# Changing a minibinder for protocatechuate 3,4-dioxygenase, one residue at a time

The target is the alpha subunit of protocatechuate 3,4-dioxygenase from Streptomyces.

Target sequence: MRQPTPAQTIGPFYGHALPFAGGEAMAPPGHPGTLTLHGHVYDGDGEPVTDALLEFWQPGPDGSRTGKPGSLARNGVDFTGFGRVPTDGSGHWTLRTLAPGGVPYLCVAVFARGLPNHLFTRVYLAEAPDPLLDSLEPELRRTLVAAPDPAVRGHRFDIHLQGPHETVFLEFH

Starting minibinder: FLEKLDKETAKKVKKYITDKEFKKLYKFVKDNPDDPDAFFRLIMFFRGKVSEKSLDKVQQALDKIFFQ

In silico complex, binder last:
Amino acid sequence: MRQPTPAQTIGPFYGHALPFAGGEAMAPPGHPGTLTLHGHVYDGDGEPVTDALLEFWQPGPDGSRTGKPGSLARNGVDFTGFGRVPTDGSGHWTLRTLAPGGVPYLCVAVFARGLPNHLFTRVYLAEAPDPLLDSLEPELRRTLVAAPDPAVRGHRFDIHLQGPHETVFLEFH
Amino acid sequence: FLEKLDKETAKKVKKYITDKEFKKLYKFVKDNPDDPDAFFRLIMFFRGKVSEKSLDKVQQALDKIFFQ
Repeated sequence: MRQPTPAQTIGPFYGHALPFAGGEAMAPPGHPGTLTLHGHVYDGDGEPVTDALLEFWQPGPDGSRTGKPGSLARNGVDFTGFGRVPTDGSGHWTLRTLAPGGVPYLCVAVFARGLPNHLFTRVYLAEAPDPLLDSLEPELRRTLVAAPDPAVRGHRFDIHLQGPHETVFLEFH
Repeated sequence: FLEKLDKETAKKVKKYITDKEFKKLYKFVKDNPDDPDAFFRLIMFFRGKVSEKSLDKVQQALDKIFFQ
């Protein structure tokens, strides 16, 4: 029964999580608090990474994830605290969400061809009192804080996998 | 947890449910449901222990347990 089509058995992403319909839409359509978070993923040479996948996790606006529809469900009316978006042919990605409550950031996982393990980081929607940000030198701190983008009612956040502007990545071991 | 997984995936993760680190992380998520780092740490416990396809299924199961 699970015989994949030739297109589904081709490509380096079978060991990675796959995009799903609505993965970019954590906020329900028409919600007045909707923010657009977007940006590019760049490699160490400053080239766009067009085959990256990003996962986002956050509490809801009330600071809670308890009692809300889960990560992959999209019913058109509820906020969900999980998003999954691929980069496009220019290395660009887009996410629609609501500002998290209780913490000033979203958790981010980055998957890309050529990464032996996915990378963890955070995107802060604005600079805020926070133990991680406070522990970082200003240049490193800036790699985690999204820039306001009023043209889209939201924020721009670029991820640099390596190089002089490398985003701060978290280690859990 | 195992009951939220298909049989194939459940067999692959069954030996880890008695692991001390798994139990610690599972309890940490249970006690801190609004901490996004807690959930990520629990998911990452399985990184390198199961295939990436199985990890996606584990993530889906744990999401249903803690956030449904």

All structures and effects described here are computed predictions, and none has been checked by experiment.

## 1. F67->L

F67->L was predicted to be tolerated. In the binder's fourth helix, F67 lay against target R65, and leucine kept that contact, while binder L25 picked up target F172 elsewhere. An aromatic ring seemed unnecessary at this spot. The starting sequence remained the working design.

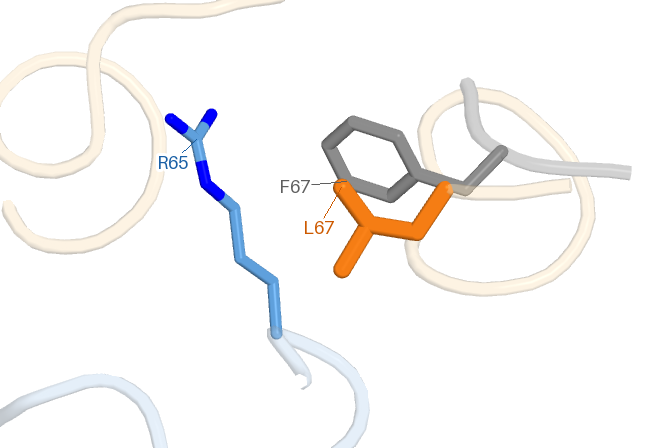
F67->L beside target R65, with the old binder laid onto the new pose, the old side chain in gray, the new one in orange and target residues in blue. Throughout, dashed lines are the polar contacts of just the one model drawn; a bond that most other predictions lack is treated as absent in the text.

## 2. R47->L

R47->L was expected to leave affinity about the same. The arginine, in a binder loop, only grazed target F111, whereas leucine nestled against A17, E55 and F111. Binder M44 also reached target E55, and binder D56 hydrogen-bonded to the backbone of target S71. The extra contacts brought no clear advantage, and R47 stayed.

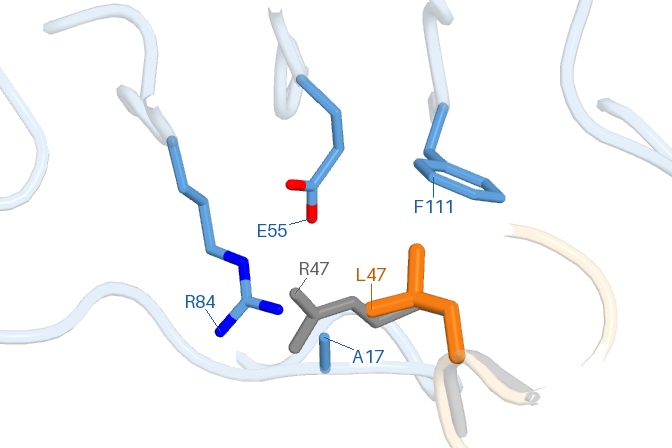
R47->L with target A17, E55, R84 and F111, the old binder superimposed on the new pose.

## 3. F67->V

F67->V was predicted to make little difference to binding. Valine still touched target R65, and binder M44 gained a contact with target F111. As with leucine, a smaller hydrophobic side chain apparently served about as well as the ring. The change was not kept.

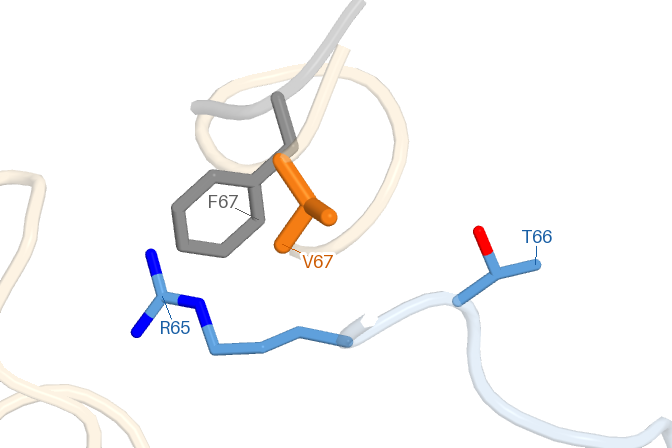
F67->V near target R65 and T66, with the old binder overlaid on the new pose.

## 4. R41->Q

R41->Q was expected neither to help nor to hurt. On the binder's third helix, R41 rested on target F172. Glutamine held that contact and added target F120, which suggested that the positive charge mattered little here. The working design stayed as it was.

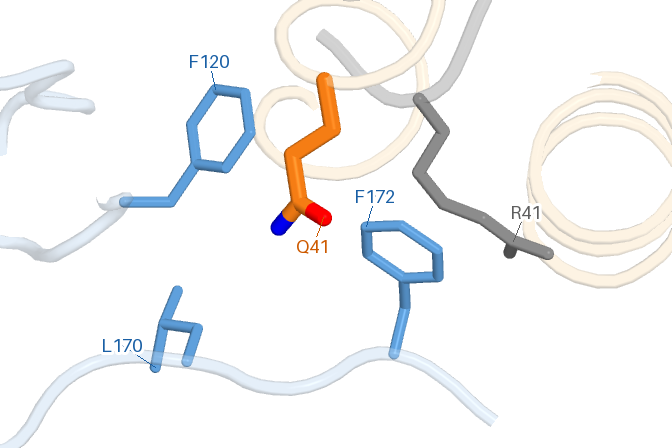
R41->Q alongside target F120, L170 and F172.

## 5. F40->M

F40->M was predicted to boost binding greatly. From the third helix, F40 had pressed into a hydrophobic patch formed by target W57, C107, A109 and F120. Methionine kept W57, C107 and F120, and exchanged A109 for F172.

The binder also shifted on the target. Its P36 moved off target Y105 and gained Q58, its I43 met W57, and its M44 met F111. A flexible, unbranched side chain may have let the helix settle better than a rigid ring allowed. This variant became the working design.

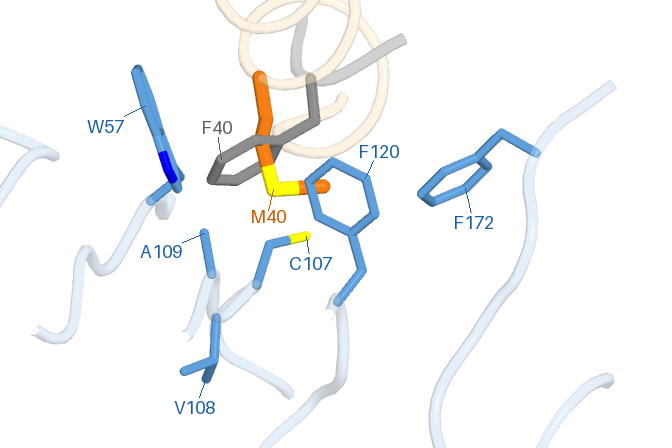
F40->M among target W57, C107, V108, A109, F120 and F172.

## 6. Q59->H

Q59->H was predicted to be tolerated, with no clear gain. Q59, on the binder's fourth helix, lay against target W57 and S71. Histidine retained both, reached F82 and formed a hydrogen bond to S71. The site seemed to accept another polar, largely uncharged side chain, but the working design kept Q59.

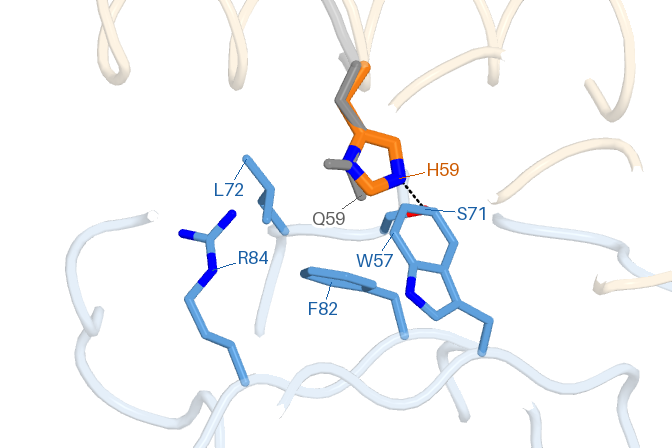
Q59->H with target W57, S71, L72, F82 and R84.

## 7. Q59->E

Q59->E was expected to reduce affinity sharply. Glutamate hydrogen-bonded to both the side chain and backbone of target S71 but lost the packing on W57. Target R84 switched its salt bridge from binder D56 to E52. Binder D34 lost its bond to the backbone of target R65, and M40 left target F172, although P36 regained target Y105.

Since glutamine and glutamate are nearly the same shape, the negative charge was the likely problem, perhaps because it sat close to the binder's own D56 and D63. The change was discarded.

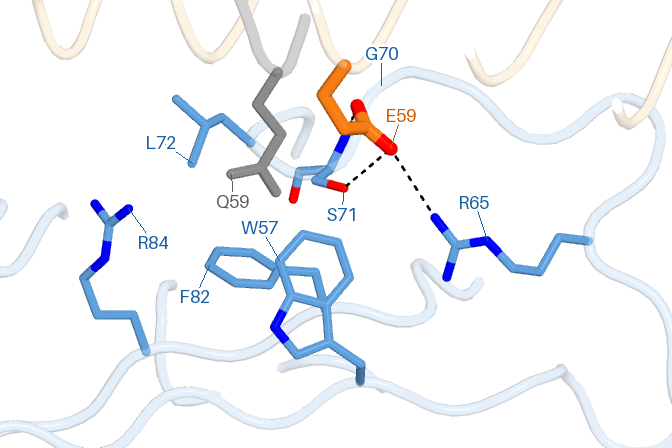
Q59->E amid target W57, R65, G70, S71, L72, F82 and R84.

## 8. D63->Q

D63->Q was predicted to be highly damaging. In the fourth helix, D63 had fitted against target G70 and S71, hydrogen-bonding to the serine's backbone and side chain. Glutamine gave all of this up, instead bonding to the backbone of R65 and touching T66.

The binder moved, and its D34 lost its hold on target G63, S64 and the R65 backbone. New bonds from the backbones of binder P33 and D34 to R65 did not compensate. The short carboxylate probably anchored the helix at S71, and D63 was retained.

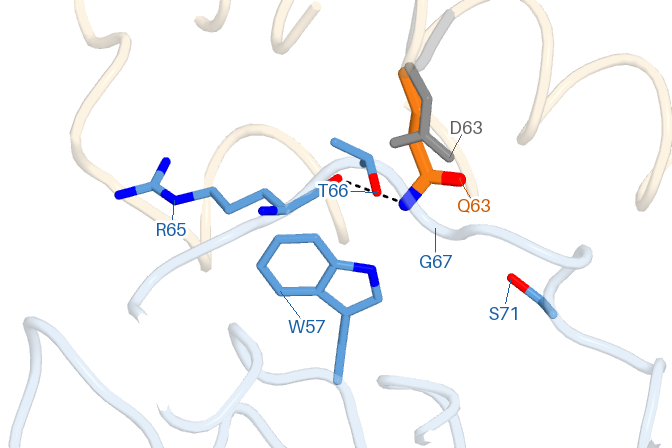
D63->Q with target W57, R65, T66, G67 and S71, the old binder placed onto the new pose.

## 9. D37->E

D37->E was predicted to be advantageous. Early in the third helix, D37 formed a salt bridge with target R122, hydrogen-bonded to Y105 and touched C107. Glutamate dropped the Y105 and C107 contacts but preserved the salt bridge and lay against F172. Its extra methylene plausibly gave it a more comfortable reach to the arginine, along with some packing on the ring. The change joined M40 in the working design.

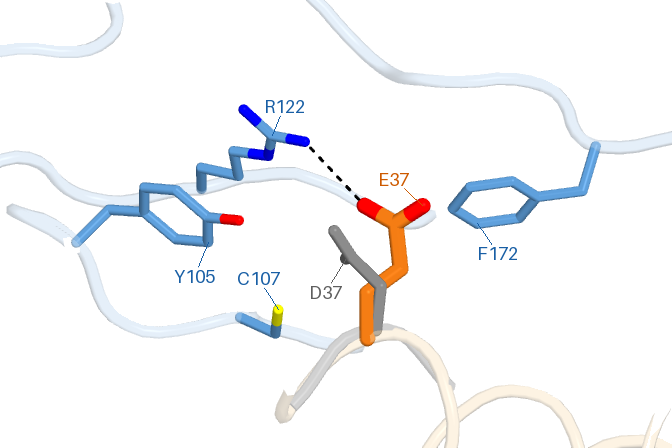
D37->E next to target Y105, C107, R122 and F172.

## 10. D34->I

D34->I was expected to hurt badly. In the loop before the binder's third helix, D34 sat against target G63 and S64 and hydrogen-bonded to the backbone of R65. With isoleucine, the complex could not be modelled with confidence, so its contacts were unknown. A branched hydrocarbon side chain cannot make that hydrogen bond and may also have disturbed the binder's loop. D34 stayed.

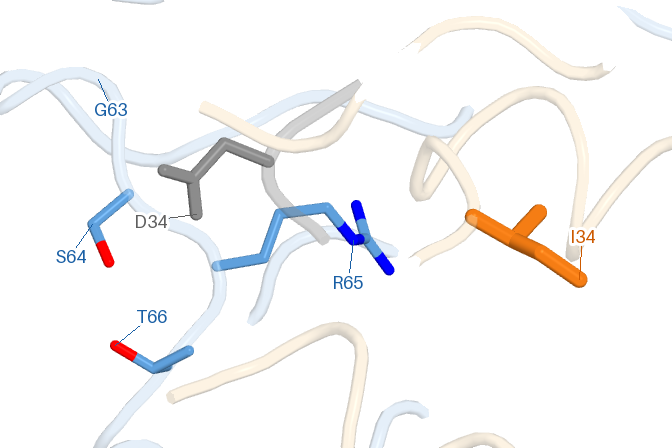
D34->I near target G63, S64, R65 and T66, with the variant laid onto the earlier design's pose.

## 11. F39->Y

F39->Y was predicted to have little effect on affinity. F39, in the third helix, leaned on target W57. Tyrosine did the same and also touched R65. There appeared to be room for the hydroxyl but no real benefit from it, so the working design kept phenylalanine.

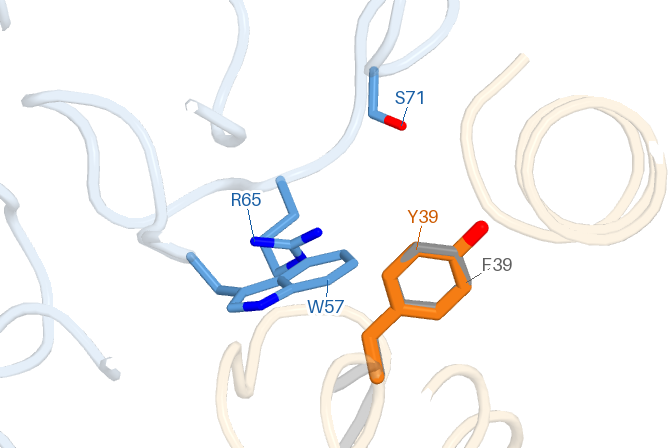
F39->Y beside target W57, R65 and S71.

## 12. F67->T

F67->T was expected to enhance affinity. In the working design, F67 lay against target R65 and T66 and shared a backbone hydrogen bond with G67. Threonine kept the G67 bond and replaced that packing with a hydrogen bond to R65, while also touching K68 and pairing with its backbone. Binder Q68 gained a bond to the backbone of target P69, D34 bonded to target S64, and F39 met target R65.

Leucine and valine had been neutral, so the hydroxyl may have mattered more than the smaller size, though those two were tried before M40 and E37 were in place. T67 was carried forward.

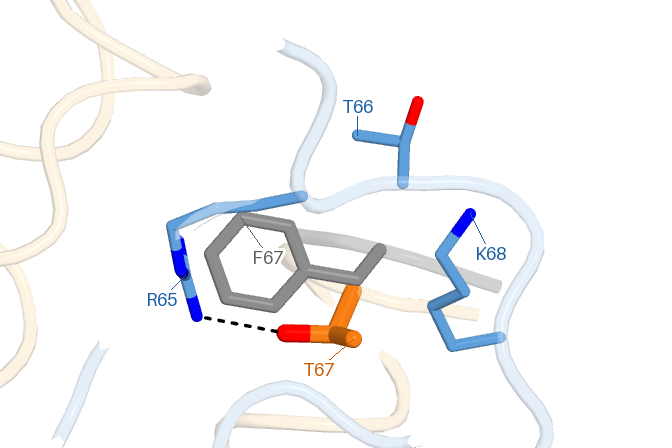
F67->T with target R65, T66 and K68.

## 13. M40->Y

M40->Y was predicted to diminish binding severely. Methionine had been tucked among target W57, C107, F120 and F172, and tyrosine gave no reliable placement of the binder. Phenylalanine had already fared worse than methionine here, and tyrosine probably compounded the poor fit of a rigid ring by bringing a hydroxyl into hydrophobic surroundings. M40 remained.

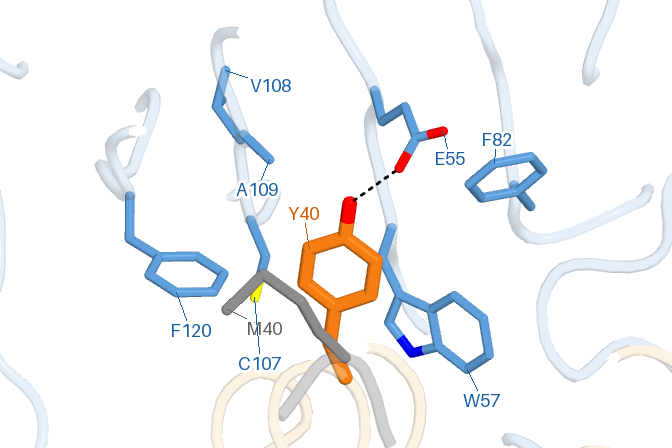
M40->Y among target E55, W57, F82, C107, V108, A109 and F120.

## 14. E37->D

E37->D, a return to the original residue, was predicted to be very damaging. E37 touched target C107 and F172 and formed a salt bridge with R122, whereas aspartate kept only C107. Aspartate had reached R122 in earlier designs, but with T67 present it no longer did. The longer acid seemed better able to span the gap, and it was kept.

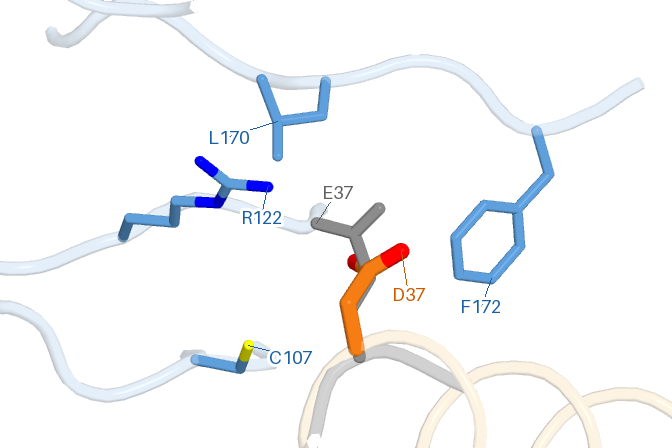
E37->D near target C107, R122, L170 and F172.

## 15. D63->E

D63->E was expected to reduce affinity. Glutamate still lay against target G70 and S71 and bonded to the serine's backbone, but it lost the bond to the serine's side chain. Farther along, binder T67 let go of target K68, and binder Q68 lost its bond to target P69.

Both longer replacements for D63 had now fared worse, suggesting that length mattered even when the charge was preserved. The working design kept aspartate.

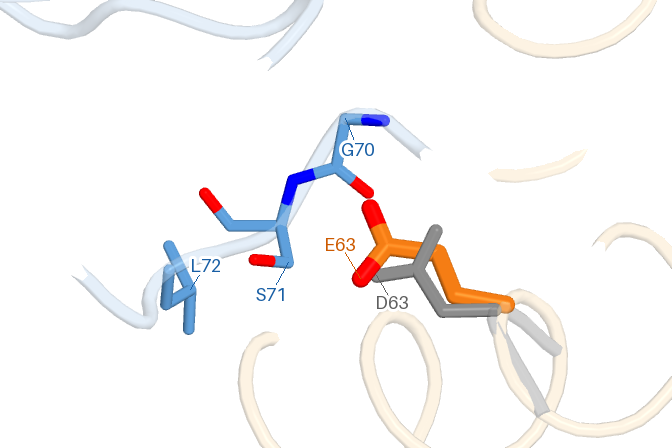
D63->E against target G70, S71 and L72.

## 16. R41->M

R41->M was predicted to be tolerated. Methionine rested on target F172 as arginine had. Binder M44 lost target H118, and binder Q68 lost its bond to target P69, without clear overall cost. As with glutamine, a long side chain seemed sufficient whether charged or not. The change was not adopted.

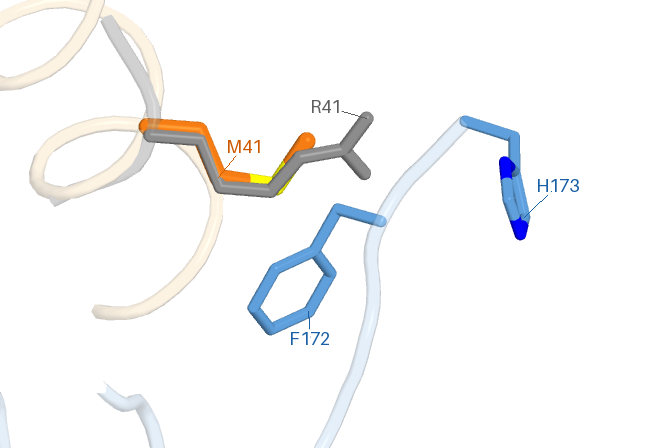
R41->M beside target F172 and H173.

## What this target wants from a binder

The best design carried D37->E + F40->M + F67->T. It was predicted to bind far better than the starting sequence, with a confidently modelled interface.

Final minibinder: FLEKLDKETAKKVKKYITDKEFKKLYKFVKDNPDDPEAFMRLIMFFRGKVSEKSLDKVQQALDKIFTQ

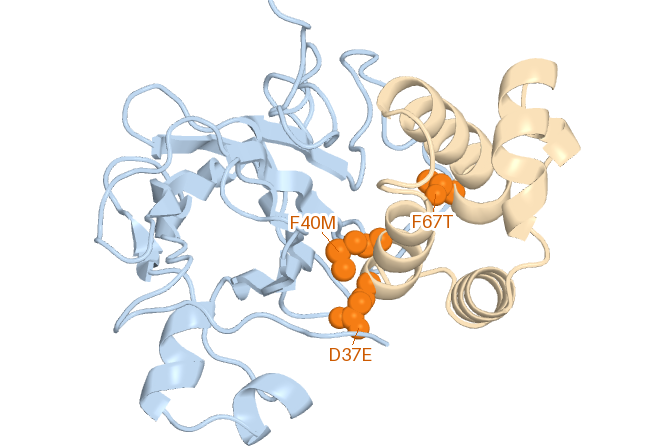
The whole final complex, with the target in pale blue, the binder in pale orange and side chains that differ from the start as orange spheres.

The predictions favored a flexible hydrophobic side chain at the center of the interface. Methionine at binder position 40 fitted against target W57, C107, F120 and F172, with binder P36 and M44 packing on either side. Next to this patch, position 37 did best with glutamate, an acid long enough to keep hold of target R122.

Along the target loop from G63 to S71, they favored short polar side chains: binder D34 at target S64 and R65, D63 at target S71, and T67 at target R65, where the two backbones also paired. Binder position 59 accepted glutamine or histidine, and positions 39, 41 and 47 tolerated the replacements tried without gaining from them.

The choices predicted to hurt were an aromatic ring at binder position 40, the shorter acid at 37, a hydrophobic isoleucine at 34, a negative charge at 59, and lengthening the side chain at 63.